Fitting a minibinder to corrinoid adenosyltransferase

This site on a bacterial corrinoid adenosyltransferase poses a mixed chemical problem. Basic and acidic side chains lie among aromatic and aliphatic ones, many of them on loops, so a binder has to cover greasy patches without leaving nearby charges stranded.

The target sequence: MRKGNERGLHLLHTGHGKGKTSAAMNMVYRHLVHEMPVAVVQFVKCTDEYPDGDRRMLLRLGESGFPVQVHTLGTGFSWNSTDEDADKAAARHAFEQAVGFLRDPEIKLVLLDEVHVAIYRGLIDEATVLEGLQQRHPETHVITTGRRAPESFIEAADLVTEMKLIKHHISQKIPAQKGIEF

The starting minibinder, 93 residues long: MKEEVIKIMRRYLKLYESMDDKDFDEELKEVKKELKKIFLNYDFGLSKKEKKRILKILDTPVDTEDQFFIEYWKIIKAFEKAFGDDFRDEVLE

Modelled complex:
């Protein structure tokens, strides 16, 4: 239980640079070391073609007894750019799960991974998400990540970090590598 | 035909630096549409399963930087099956 002037914070990671999710994951690991429960909701497509290393590690940690759960949007082949209504339904379902975690006093940290992009693409309503963040349990931290963060989120957040792309190895004849991109 | 693919893949790669631009999604969609046409009209030695996976990538928008890079590399690897292992270097020349 938090004491004194402590309260749940909204941390926001945005920008066109690597580090948005990995910095958030470090705070997930810090919570788990203190046995504080964490829920992670991923708002990106998860298919057999794009196995997510963060998701796989979180699943292993949960299986090992750490109080963490991970929920990923659009598992399988249902996530499709040509079926906008299905994509919107999946995003709304994922956010409804997230609201449950945000209001659960046992959950100390909620990570909404890549939620900014889901809003930018019109899959879920900006005001609806912001209201859910504002109505969360007062002691619960929330982290929102992704490029193109809404201005309303930047104004509401307690900590905002912009990852700036300065240099990337894609232009240096270096392919994507295990442990870096996946 | 190889030269045409090289030009398209150079356009693809250049879009990484402009992911924050308002036009990024539409420009990438046009590049993916050109690639889809190529994969539908020519045989690059891909299995049915491999071809289906590539076509799905070409129908999907890109949400993250890592997704962009992974998809780019998978498309390069598909073309290397027909054009040889030096293809990725030729795109970067």
């Amino acid at each position: 239980m938090r004491k004194g002037n402590e309260r749940g914070l909204h941390l926001l990671h945005t920008g066109h640079g690597k580090g948005k999710t990995s910095a958030a994951m470090n705070m997930v690991y810090r919570h788990l070391v203190h046995e504080m429960p964490v829920a992670v909701v991923q708002f990106v497509k998860c298919t057999d073609e794009y196995p997510d290393g963060d998701r796989r590690m979180l699943l292993r940690l949960g299986e090992s007894g750490f109080p963490v759960q991970v929920h990923t949007l659009g598992t399988g082949f249902s996530w499709n750019s040509t079926d906008e209504d299905a994509d919107k339904a999946a995003a709304r379902h994922a956010f409804e799960q997230a609201v449950g975690f945000l209001r659960d006093p046992e959950i100390k940290l909620v990570l909404l991974d890549e939620v900014h992009v889901a809003i930018y693409r019109g899959l879920i309503d900006e005001a609806t998400v912001l209201e859910g963040l504002q109505q969360r349990h007062p002691e619960t931290h929330v982290i929102t990540t992704g490029r193109r963060a809404p201005e309303s989120f930047i104004e509401a957040a307690d900590l905002v970090t912009e990852m700036k792309l300065i240099k990337h190895h894609i232009s240096q004849k270096i392919p994507a590598q295990k442990g870096i991109e996946f | 035909m190889k030269e045409e693919v090289i030009k398209i893949m150079r356009r693809y790669l250049k879009l990484y630096e402009s992911m924050d631009d308002k036009d990024f999604d539409e420009e990438l969609k046009e590049v993916k549409k050109e690639l889809k046409k190529i994969f539908l009209n020519y045989d690059f030695g891909l299995s049915k399963k491999e071809k289906k996976r590539i076509l799905k990538i070409l129908d999907t928008p890109v949400d993250t930087e890592d997704q962009f890079f992974i998809e780019y590399w998978k498309i390069i690897k598909a073309f290397e099956k027909a054009f040889g292992d030096d293809f990725r270097d030729e795109v970067l020349e």

All structures and outcomes here are computed, and none is measured in a laboratory. Each variant alters the working design, meaning the best so far. Replaced residues belong to the binder, and the partners they touch belong to the target.

1. What comes of proline in place of Arg53, glutamate in place of Asp59 and isoleucine in place of Asp63? Arg53 forms a salt bridge with Glu49, loop residue Asp63 forms one with Arg121, and Asp59 has no lasting partner. Result: predicted binding is essentially unchanged. Both bridges disappear, but Ile63 rests against Val44, Val117 and Arg121, so nonpolar contact may offset the loss.

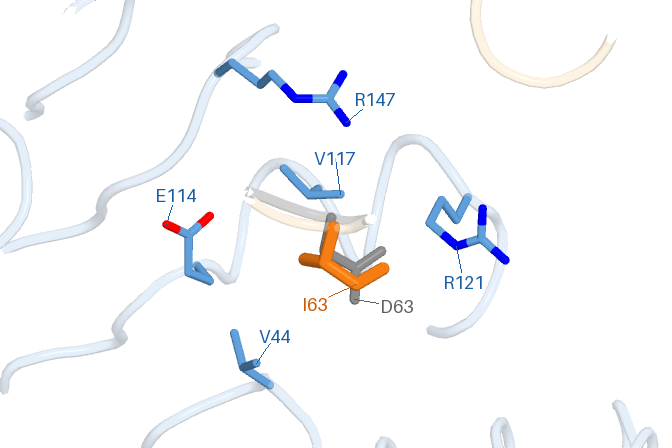
Isoleucine in place of Asp63 near the target's Val44, Val117 and Arg121, with the old side chain gray, the new orange and target residues blue. Each close-up shows one of several predicted models, with close polar atoms joined by dashes; the text goes by what most predictions agree on, which may be fewer bonds.

2. How does helix 4 respond to valine in place of Phe69 and tyrosine in place of Trp73? Both originals touch Pro175, and Phe69 also meets His168, His169, Ile170, Ala176 and Glu181. Result: the calculation has no clear preference. Val69 retains Ile170, Ala176 and Glu181, and Tyr73 retains Pro175. New contacts elsewhere may compensate for the smaller side chains.

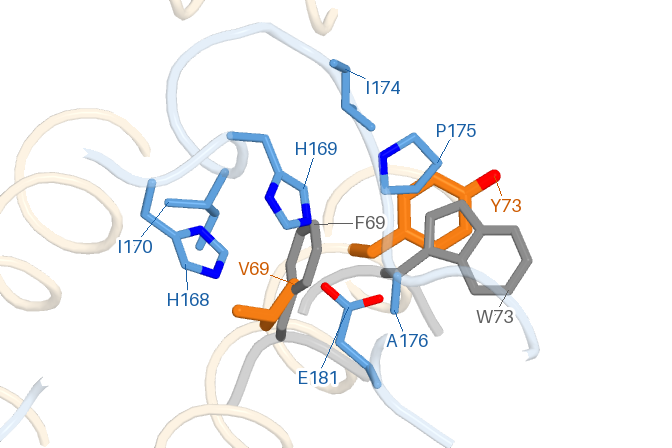
Valine in place of Phe69 and tyrosine in place of Trp73, near the target's Ile170 and Pro175.

3. What about arginine in place of Lys56, a helix 3 residue that grazes Trp79? Result: predicted binding holds level. Arg56 gains a salt bridge to Glu49, perhaps worth little against competition from water.

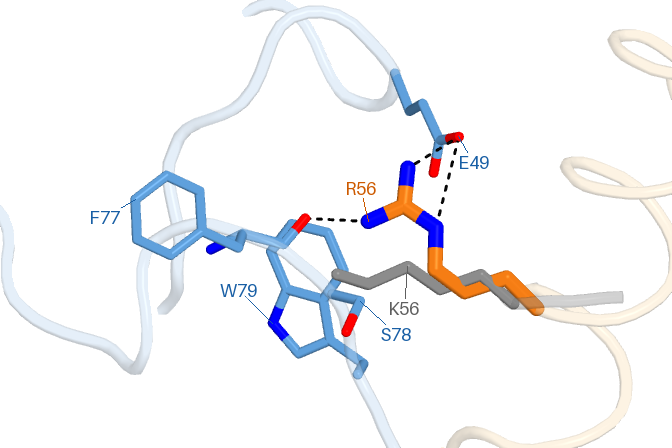
Arginine in place of Lys56, with the target's Glu49 and Trp79.

4. What follows from glutamate in place of Lys49, histidine in place of Gln67 and tyrosine in place of Leu92? Only Leu92, on helix 5, has a regular partner, Lys173. Result: this variant is predicted to bind more tightly and becomes the working design. His67 meets Tyr50, while Tyr92 keeps Lys173, touches Ile170 and hydrogen-bonds to its backbone. Either addition could explain the gain, while binder position 49 still makes no stable contact.

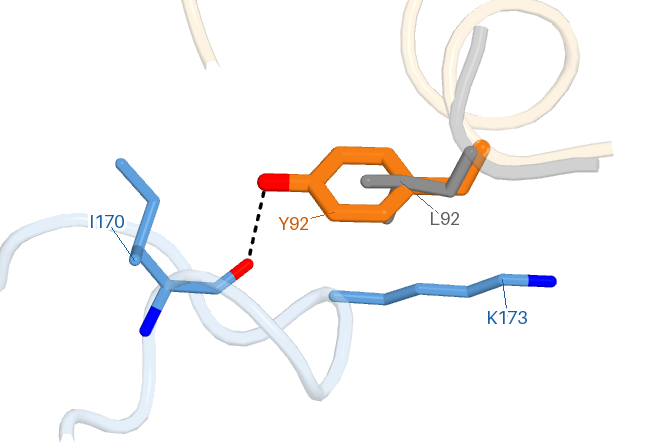
Tyrosine in place of Leu92, beside the target's Ile170 and Lys173.

5. Does glutamate in place of Lys56 matter? The lysine only brushes Trp79 and Asn80. Result: the charge reversal leaves predicted binding about the same. Glu56 finds no lasting partner, suggesting that the lysine contributes little.

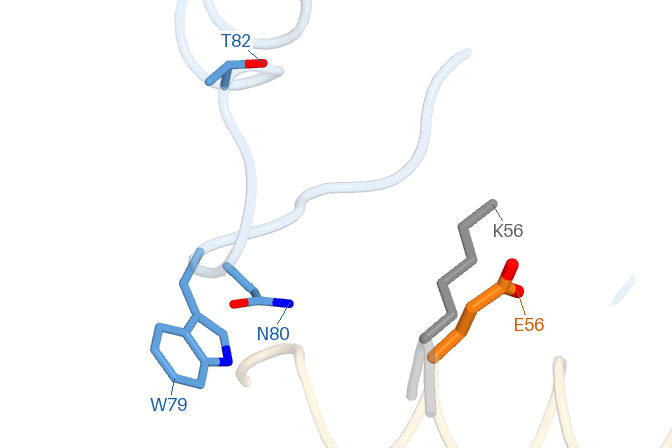
Glutamate in place of Lys56, with the target's Trp79 and Asn80.

6. How do valine in place of Leu13, methionine in place of Glu17 and tryptophan in place of Tyr92 fare? Leu13 and Tyr92 contact Ile170, while Glu17 skims His16 and Leu165. Result: the set is neither favored nor disfavored by the calculation. Val13 keeps Ile170, Met17 settles against Leu165, and Trp92 adds Ser171 but loses the hydrogen bond, possibly an even trade.

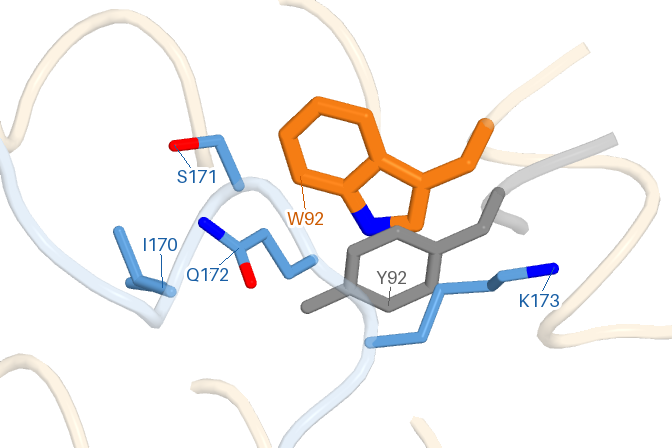
Tryptophan in place of Tyr92, near the target's Ile170, Ser171 and Lys173.

7. What does isoleucine in place of Glu71 do? This helix 4 glutamate lies against Tyr50 and hydrogen-bonds to it. Result: predicted binding is reduced. Ile71 makes no sustained contact, and the binder's Lys74 loses its hydrogen bond to the backbone of Glu49. This spot apparently calls for a polar partner.

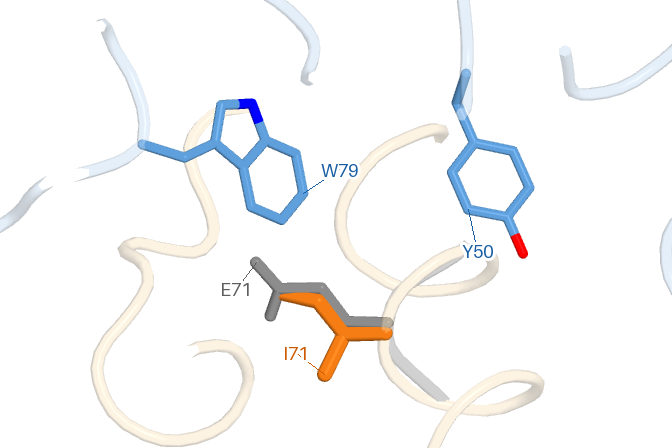
Isoleucine in place of Glu71, with the target's Tyr50 and Trp79.

8. What happens with tryptophan in place of Met19 and threonine in place of Asp20? Both loop residues touch His16, and Met19 also contacts Arg147, hydrogen-bonding through its own backbone. Result: predicted binding stays much as it is. Trp19 keeps both neighbors without that bond, and Thr20 adds Gly15. The binder's Asp25 switches its salt bridge from Arg121 to Arg147, so gains and losses may cancel.

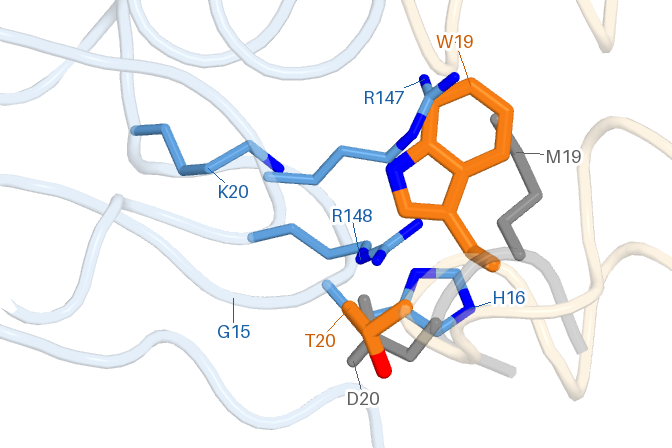
Tryptophan in place of Met19 and threonine in place of Asp20, near the target's His16 and Arg147.

9. What about serine in place of Asp21, a loop residue whose backbone hydrogen-bonds to Arg148? Result: the replacement is predicted to strengthen binding and joins the working design. Ser21 makes the same bond, so the contacts do not explain the gain.

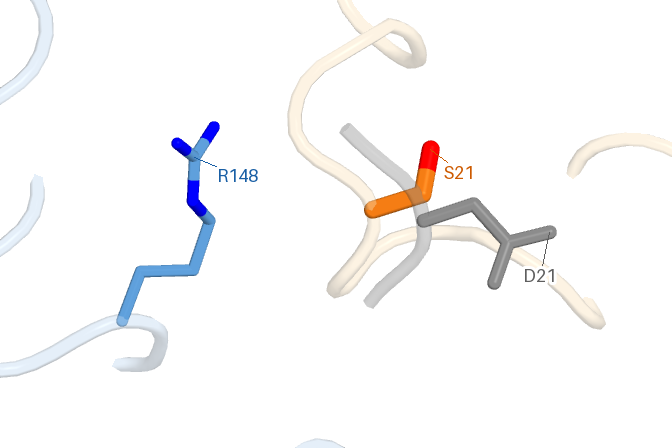
Serine in place of Asp21, beside the target's Arg148.

10. How does arginine in place of Lys56 combine with leucine in place of Pro61? Lys56 now touches Phe77, while loop residue Pro61 meets Arg121 and bonds through its backbone to Lys45. Result: the pair is favored by the calculation and carried forward. Arg56 takes over the Glu49 salt bridge from the binder's Arg53. Leu61 keeps proline's contacts and adds Trp79. Since arginine alone is neutral in variant 3, covering that ring is a plausible cause, though leucine is never tested alone.

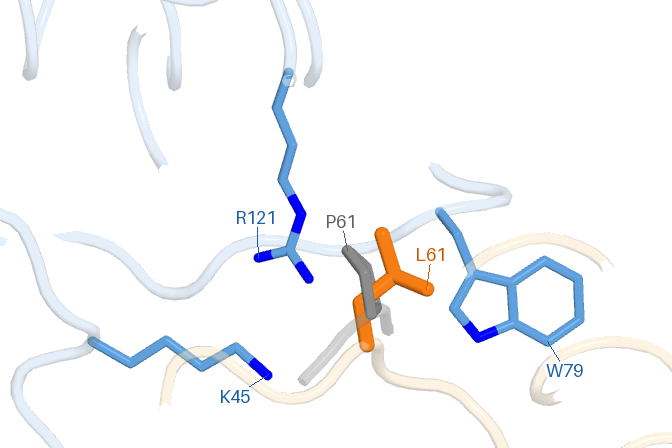
Leucine in place of Pro61, with the target's Lys45, Trp79 and Arg121.

11. What comes of phenylalanine in place of Leu13 and methionine in place of Leu61? Leu13, on helix 1, touches Ile170, and Leu61 engages Lys45, Trp79 and Arg121. Result: this is a poorer predicted binder. Phe13 adds Ser171, and Met61 trades the Lys45 bond for one with Phe77. The binder's Phe68 and Phe69 lose Ile170 and Ile174 respectively, hinting that added bulk disturbs the fit, but neither replacement can be singled out.

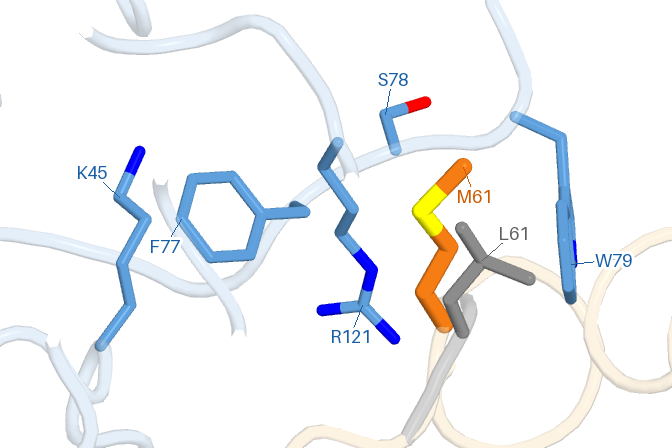
Methionine in place of Leu61, near the target's Lys45, Phe77 and Trp79.

12. Does lysine in place of Glu17, which lightly touches His16 from helix 1, make a difference? Result: predicted binding is effectively unchanged. Contacts shift elsewhere, but Lys17 remains just as peripheral, which probably explains why its charge matters little.

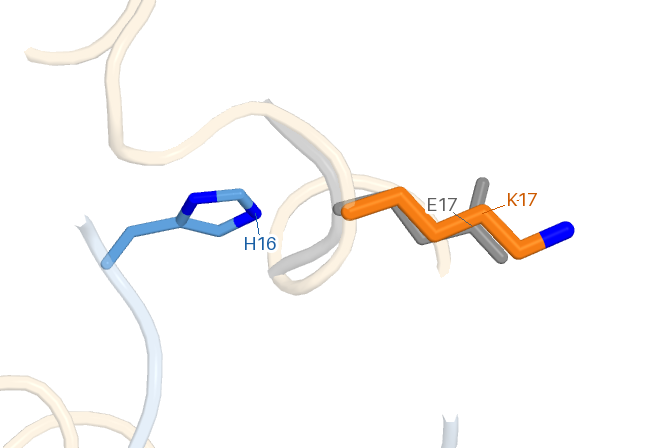
Lysine in place of Glu17, beside the target's His16.

13. How do phenylalanine in place of Met19 and glutamate in place of His67 fare? Met19 lies against His16 and Arg147, and His67 against Tyr50. Result: the variant is predicted to bind more weakly. Those contacts survive, though the binder's Asp63 no longer rests against Lys45. Another acid near the target's Glu49 may be unwelcome, but the cause is unresolved.

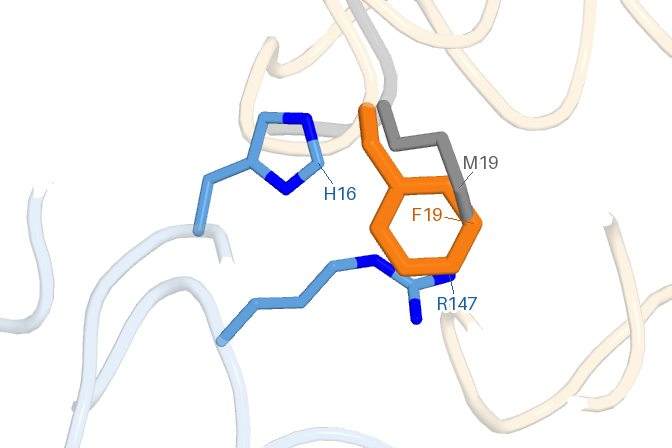
Phenylalanine in place of Met19, with the target's His16 and Arg147.

14. What follows from phenylalanine in place of Lys29, tyrosine in place of Asp66 and phenylalanine in place of Tyr92? Lys29 touches Trp79, Asp66 pairs with Lys18 while close to the like-charged Glu181, and Tyr92 bonds to Ile170. Result: predicted binding is sharply reduced. Phe29 keeps Trp79 and Tyr66 reaches Tyr50, Pro51 and Phe182, but the Lys18 salt bridge disappears and Phe92 loses Ile170. These polar losses may together outweigh the added aromatic contact.

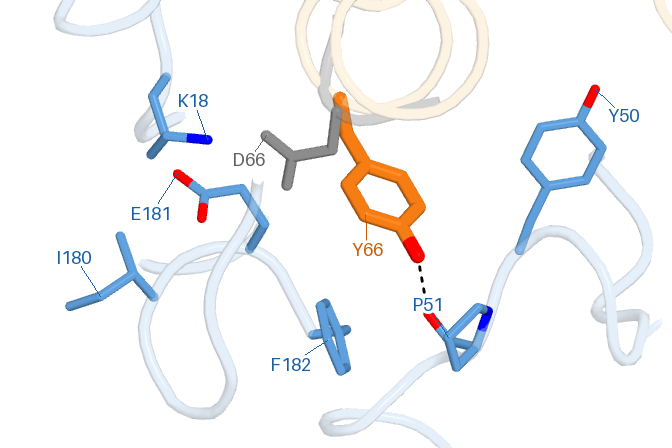
Tyrosine in place of Asp66, among the target's Lys18, Tyr50, Glu181 and Phe182.

15. What about proline in place of Lys22 and glutamate in place of Lys29? Loop residue Lys22 grazes Arg148, and Lys29 leans on Trp79 from helix 2. Result: the pair is disfavored by the calculation. Pro22 stays marginal, Glu29 leaves Trp79, and the binder's Arg56 and Leu61 lose polar links. Glutamate may suit the electron-rich ring less well than lysine, although proline could also strain the loop.

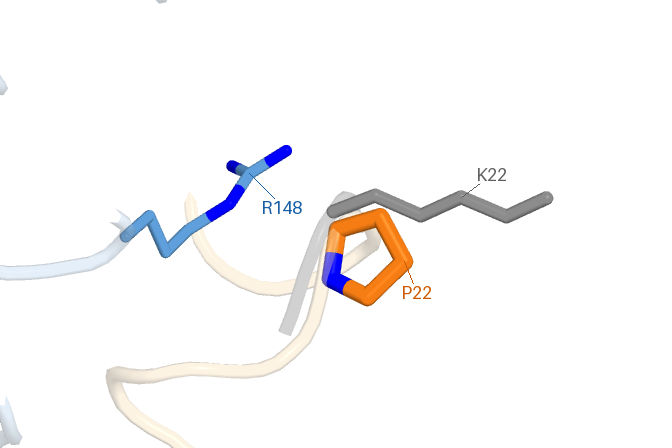
Proline in place of Lys22, beside the target's Arg148.

16. What happens with leucine in place of Phe44, serine in place of Thr60 and alanine in place of Leu61? Phe44 has no regular partner, Thr60 skims Lys45, Phe77 and Trp79, and Leu61 engages Lys45, Trp79 and Arg121. Result: predicted binding is about equal, so the working design stands. Ala61 keeps Lys45 and Trp79, and a new backbone bond with Phe77 may make up for losing Arg121.

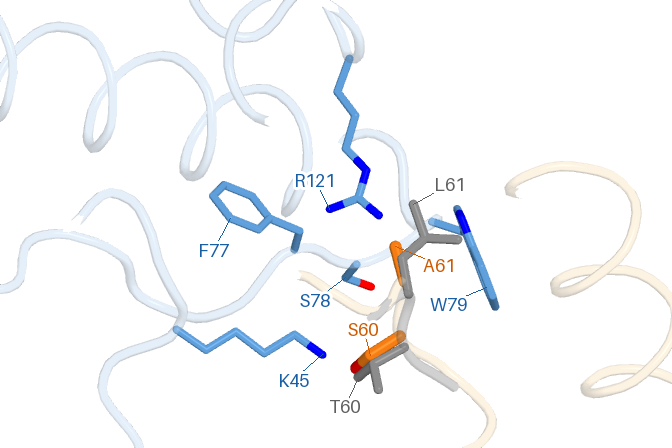
Alanine in place of Leu61 and serine in place of Thr60, near the target's Phe77 and Trp79.

The best design is variant 10, a far better predicted binder than the start. It carries Ser21, Glu49, Arg56, Leu61, His67 and Tyr92, and its interface is modelled with confidence.

Its sequence: MKEEVIKIMRRYLKLYESMDSKDFDEELKEVKKELKKIFLNYDFGLSKEEKKRILRILDTLVDTEDHFFIEYWKIIKAFEKAFGDDFRDEVYE

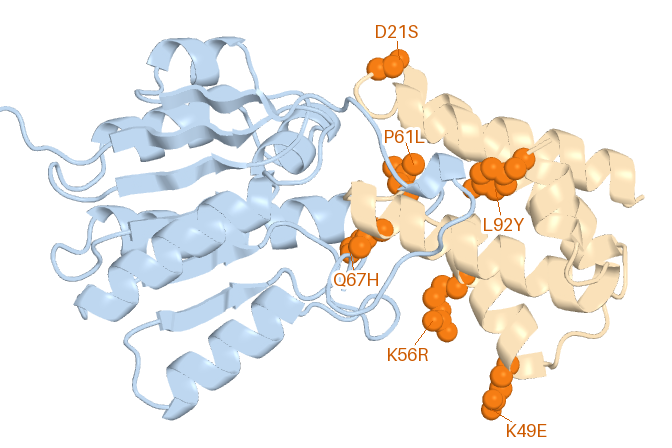
The final complex, with the target pale blue, the binder pale orange and side chains that differ from the start as orange spheres.

The predictions favor an interface centered on the binder's helix 4. Its Glu65, Asp66 and Lys74 pair with the target's Lys20, Lys18 and Glu49 respectively, while its Glu71 hydrogen-bonds to the target's Tyr50. The binder's Leu13, Tyr16, Phe68, Phe69 and Trp73 cover the target's stretch from His168 to Ala176, with some freedom in size. At binder position 92, a large ring able to donate a hydrogen bond appears suitable.

Elsewhere on the binder, the calculation prefers serine to aspartate at 21, and accepts leucine or alanine at 61 alongside Lys29, both facing the target's Trp79. Binder positions 17 and 56 tolerate either charge when changed alone. The clearest thing to avoid is swapping Glu71 for a greasy side chain such as isoleucine. Combined replacements also caution against adding bulk at 13 and 61, placing acids at 29 or 67, and giving up the polar contacts of Asp66 and Tyr92.